Side-chain replacements in a minibinder against DNA primase

The target was a DNA primase from Flavobacteriaceae, possibly a single domain of it.

Target sequence: MKRIIVDYNKLNTDILNLLIERFPDGYGDKDIISFRNAHNDLIEAVEVKTDDTIYLVKVGTHLAKAMIEFADDDNEADEGAPVENLDDGDITN

Starting binder: SEISIREFFRGAPKKNRALIFAVPILVRRYGRSVYRRIIEILRRNPERFLRELKRFLKEILRRQ

No binder described here was made or tested; all structures and binding effects are predictions.

The first round made the replacement Ala18Trp in the binder's second helix, where alanine lay against target Ile20, Met67 and Phe70. The variant was a weaker predicted hit than the parent sequence, the best design so far, and was dropped. Tryptophan reached target Thr13 and Leu16 but lost Met67, suggesting that it was too large to sit where alanine had.

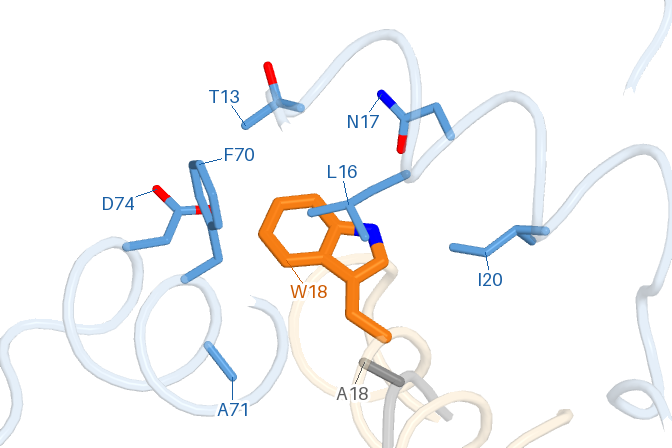
Ala18Trp (old side chain gray, new orange) with target Leu16, Ile20 and Phe70 (blue). Dashes in these pictures mark polar contacts in a single prediction; some don't hold up in repeat predictions, and the text doesn't count them.

Binder Ile20, which rested on target Asp25, was changed next. Ile20Leu behaved as an improved binder in the prediction and became the parent sequence. Leucine touched the same residue, so the contacts did not explain the gain; its greater preference for helices may have helped.

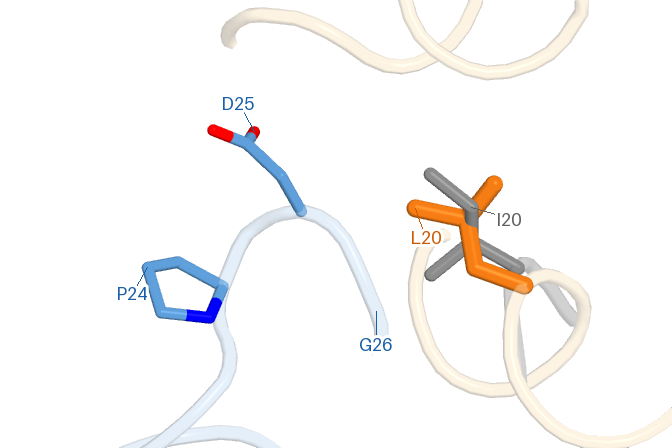
Ile20Leu with target Pro24, Asp25 and Gly26.

Round three combined Ile3Glu, Lys14Arg and Lys58Arg. Binder Ile3 had no lasting contact, while Lys14 and Lys58 formed salt bridges with target Glu21 and Asp72, respectively. The combination was predicted to weaken binding and was discarded. Arg14 hydrogen-bonded to the backbone of target Asn17, and Arg58 paired with target Glu69, perhaps poor substitutes for the original bridges.

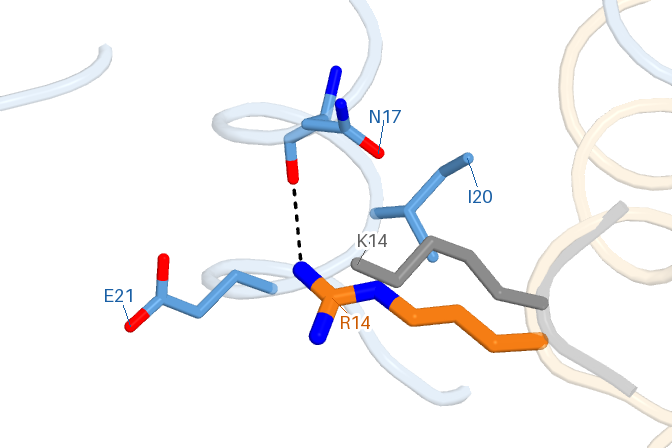
Lys14Arg, superimposed, with target Asn17, Ile20 and Glu21.

Lys14Arg was then joined by Leu19Met and Arg29Ala. The old residues met target Ile20 and Glu21, Ile68 and Ala71, and Thr61, respectively. These replacements rendered the modelled binder less sticky and were not kept. Methionine preserved leucine's contacts, but Ala29 left target Thr61 and Arg14 again lacked the Glu21 bridge, a plausible though unisolated cause.

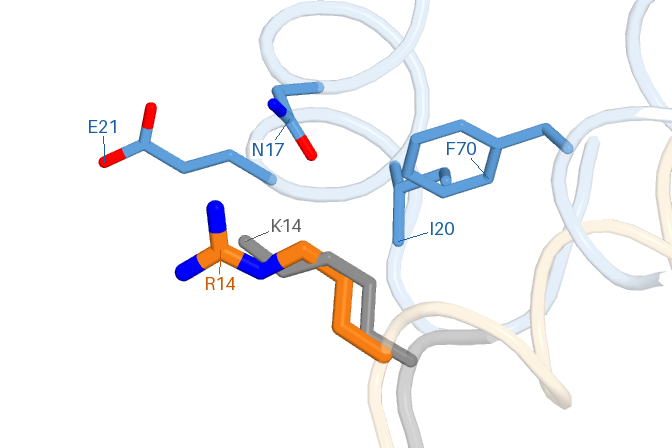
Lys14Arg with target Asn17, Ile20, Glu21 and Phe70.

Round five tried Arg29Asn alone, altering the residue that leaned on target Thr61. This binder was a comparable predicted hit to the parent sequence, which stayed in place. Asparagine only grazed Thr61, implying that the arginine's contact contributed little.

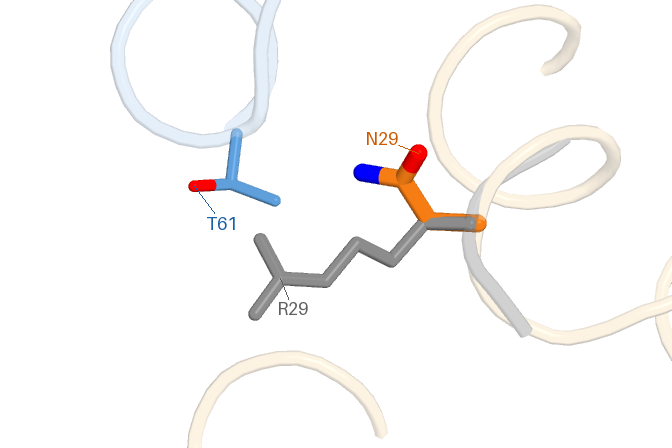
Arg29Asn with target Thr61.

Arg17Met, Arg28Pro and Lys54His followed together. Binder Arg17 and Lys54 had hydrogen-bonded to the target backbone at Pro24 and Ala71, and Arg28 had paired with target Glu44. The variant was computed to be a severely compromised binder and was rejected. It could not be placed reliably on the target. Proline may have disrupted the second helix, although its effect was not separated from the others.

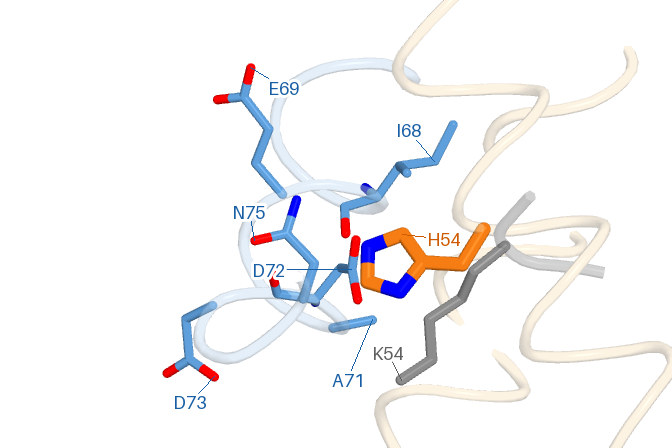
Lys54His, laid onto the parent's pose, with target Ile68, Ala71 and Asp72.

Round seven introduced Ala18Tyr, where the parent's alanine touched target Met67 and Phe70. It was predicted to weaken binding and was set aside. Tyrosine spread onto target Leu16, Ile20 and Ala71 and hydrogen-bonded to Asn17, but binder Lys14, Leu20 and Lys54 each lost an interaction. As with tryptophan, a bulky ring seemed to cost more than it added.

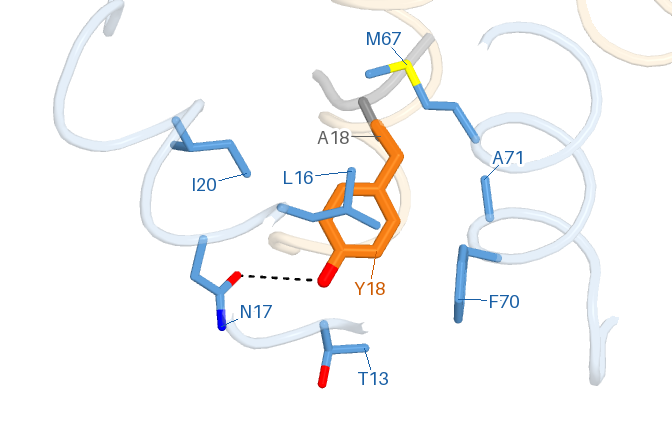
Ala18Tyr with target Asn17, Ile20, Met67 and Phe70.

Next came Arg6Val, Lys15Tyr and Arg51Met. Binder Arg6 had hydrogen-bonded to the target backbone at Asp25 and Tyr27, Lys15 had paired with target Asp73 and Asp74, and Arg51 had touched target Glu79. The set made the modelled binder far less sticky and was abandoned. The binder shifted, with Val6 against target Asp25, Tyr15 against target Phe70 and Asp74, and Met51 without a steady partner. Removing positive charges probably suited this acidic target poorly.

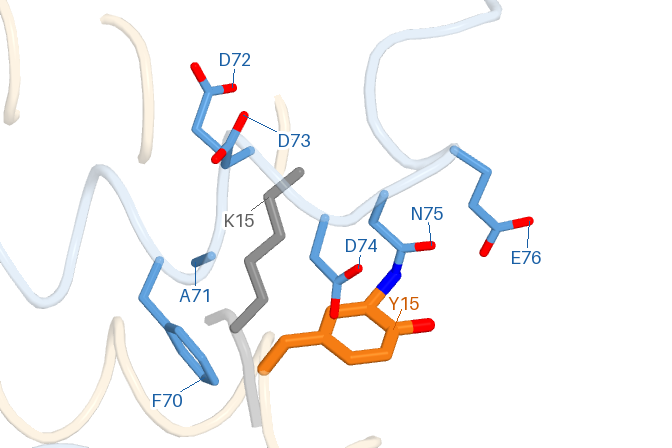
Lys15Tyr with target Phe70, Asp73 and Asp74.

In round nine, Ile25Asn replaced a side chain nestled against target Val59, Gly60, Leu63 and Ala64. The predicted hit was about as strong as the parent sequence, which was retained. Asparagine kept only the Gly60 contact, so extensive hydrophobic packing here appeared dispensable.

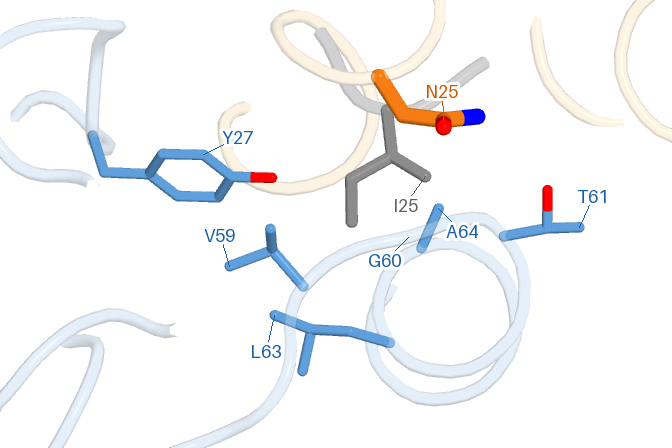
Ile25Asn with target Val59, Gly60, Leu63 and Ala64.

Pro24Asp changed a binder proline that merely brushed target Tyr27. The variant behaved as an improved binder in the model and became the parent sequence. Aspartate lay against Tyr27 and hydrogen-bonded to its backbone, while the backbone of binder Ile25 also bonded to that tyrosine. These bonds, and the removal of proline from a helix, probably accounted for the gain.

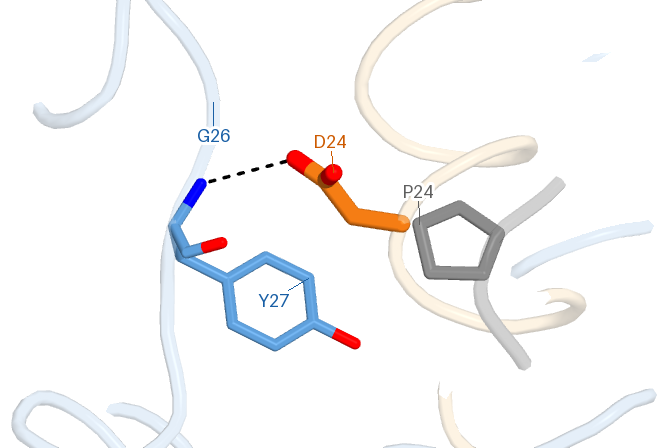
Pro24Asp with target Gly26 and Tyr27.

Round eleven combined Glu2Ser, Phe8Tyr and Ile25His. Of the old residues, only Ile25 consistently met the target, at Tyr27, Val59, Gly60, Leu63 and Ala64. The set was predicted to strengthen binding, and all three entered the parent sequence. In a shifted pose, histidine touched target Gly60, Thr61 and Ala64 and hydrogen-bonded to both the backbone and side chain of Thr61. These bonds offered a likely explanation, though Ser2 and Tyr8, still without steady contacts, could have acted through the binder's fold.

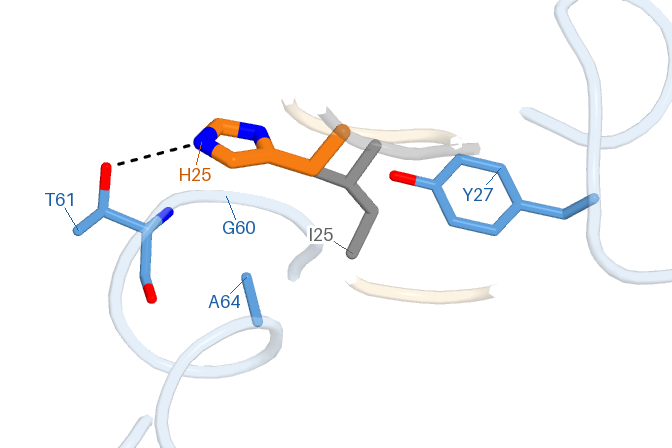
Ile25His, superimposed, with target Tyr27, Gly60, Thr61 and Ala64.

Arg17Leu, Phe21Val and Ala22Lys came next. Binder Arg17 had touched target Ile20; Phe21 had sat among target Leu19, Ile20, Phe23, Tyr27 and Met67; and Ala22 had faced target Ala64 and Ile68. The replacements left the modelled binder much less sticky and were dropped. No dependable bound arrangement emerged. Shrinking the aromatic residue and pushing a charge against a nonpolar surface were both plausible causes.

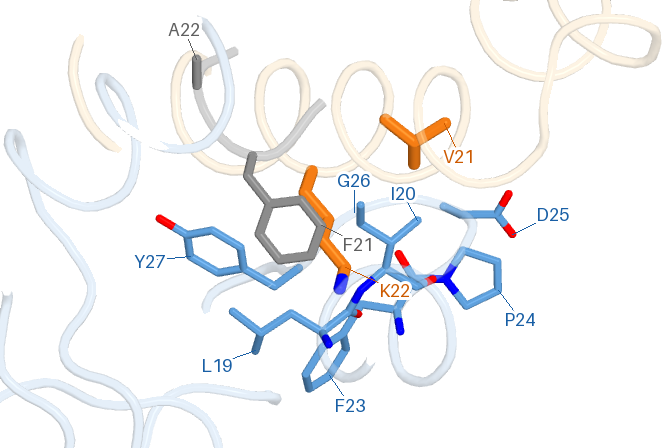
Phe21Val and Ala22Lys, laid onto the parent's pose, with target Leu19, Ile20, Phe23 and Tyr27.

Round thirteen brought Glu47Asn, Arg51Pro and Leu57Val, where only Leu57 had a steady partner, target Ile68. This binder was a weaker predicted hit than the parent sequence and was not adopted. Valine still reached Ile68, but the pose moved and binder His25 lost its bond to the backbone of target Thr61. Proline in the fourth helix may have disturbed the interface indirectly.

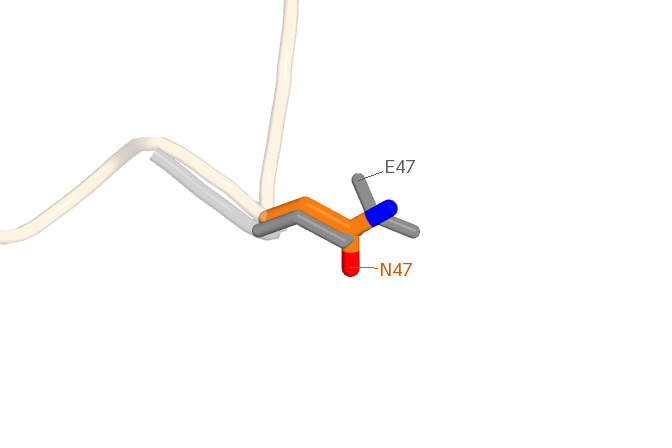
Glu47Asn, superimposed, with no target residue near enough to draw.

Arg28Lys replaced an arginine that bridged target Asp29 and Glu44 and lay against Ile32. The variant behaved as a compromised binder in the prediction, so arginine stayed. The binder shifted and lysine held only Asp29, presumably because its single amino group could not span both acids as the broader guanidinium had.

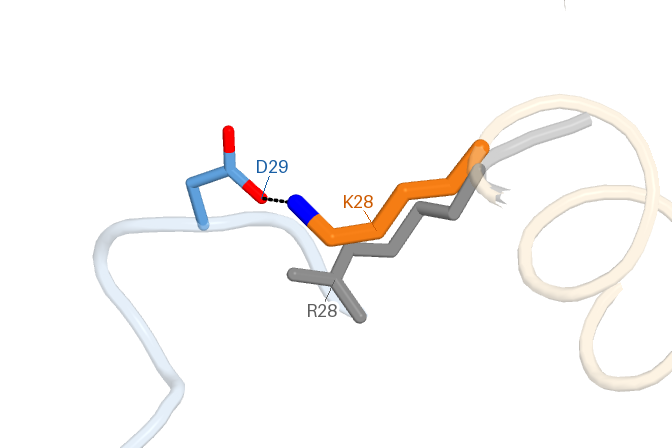
Arg28Lys, superimposed, with target Asp29.

Round fifteen made Phe21Ala alone, at the residue surrounded by target Leu19, Ile20, Phe23, Tyr27 and Met67. It was predicted to weaken binding greatly and was rejected. Alanine retained only Met67 and the pose changed, suggesting that the ring anchored the binder in this hydrophobic pocket.

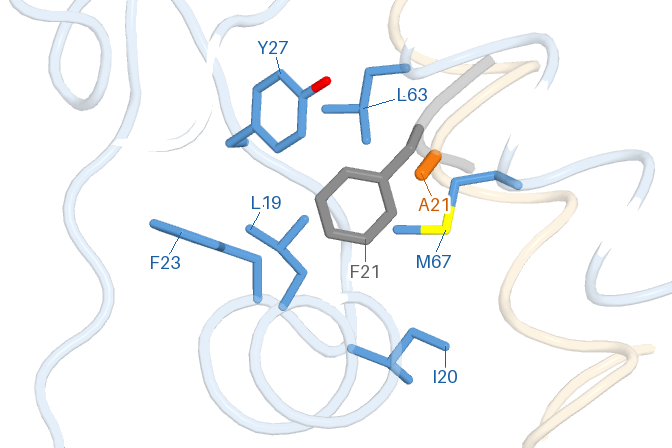
Phe21Ala with target Leu19, Ile20, Phe23, Tyr27 and Met67.

Arg28Phe returned to the arginine beside target Asp29, Ile32 and Glu44. It rendered the modelled binder less sticky, and the parent sequence stood. The binder moved, and phenylalanine scarcely reached Asp29. An uncharged ring could form neither salt bridge, which probably explained the loss.

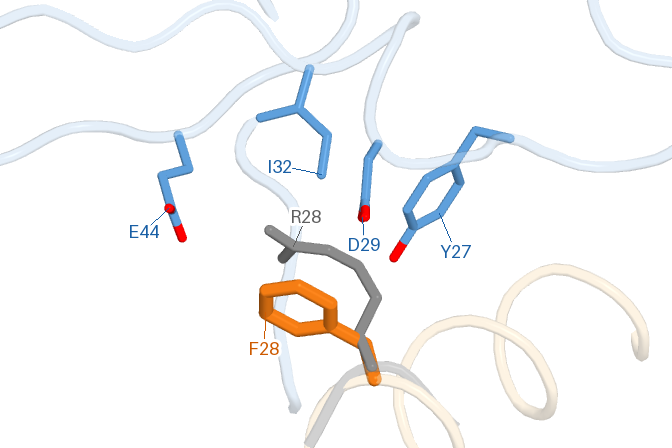
Arg28Phe, superimposed, with target Tyr27, Asp29, Ile32 and Glu44.

The best design carried Glu2Ser, Phe8Tyr, Ile20Leu, Pro24Asp and Ile25His. It was predicted to bind far better than the starting binder, with a confidently modelled interface.

Final binder: SSISIREYFRGAPKKNRALLFAVDHLVRRYGRSVYRRIIEILRRNPERFLRELKRFLKEILRRQ

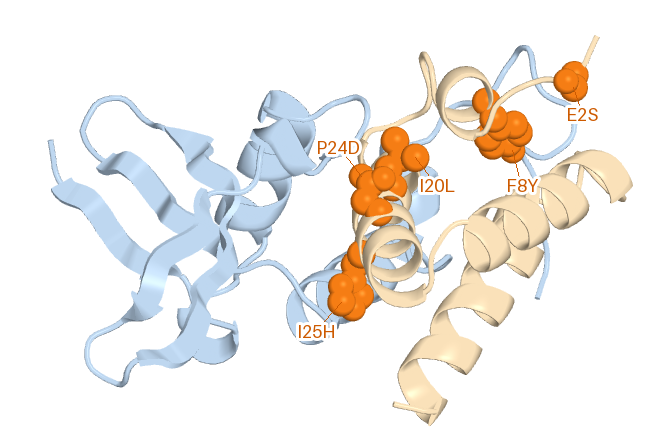
The final complex, with the target pale blue, the binder pale orange and the replaced side chains as orange spheres.

Against this target, the predictions favored an interface carried mainly by the binder's second helix. Its nonpolar center called for phenylalanine at binder position 21, filling the pocket around target Phe23, Tyr27 and Met67, with a small residue at 18 and leucine rather than isoleucine at 20. Further along, they favored aspartate at 24 for the backbone of target Tyr27 and arginine at 28 for target Asp29 and Glu44. Histidine at 25 for target Thr61 and lysine at 14 for target Glu21 also looked useful, though those replacements were tried only in combination, while position 29 tolerated asparagine.

The predictions disfavored large rings at binder position 18, a small side chain at 21, and lysine or phenylalanine at 28. Less certainly, the combined replacements argued against new prolines in the helices, lysine at 22, and the removal of positive charges facing the target's acidic loops.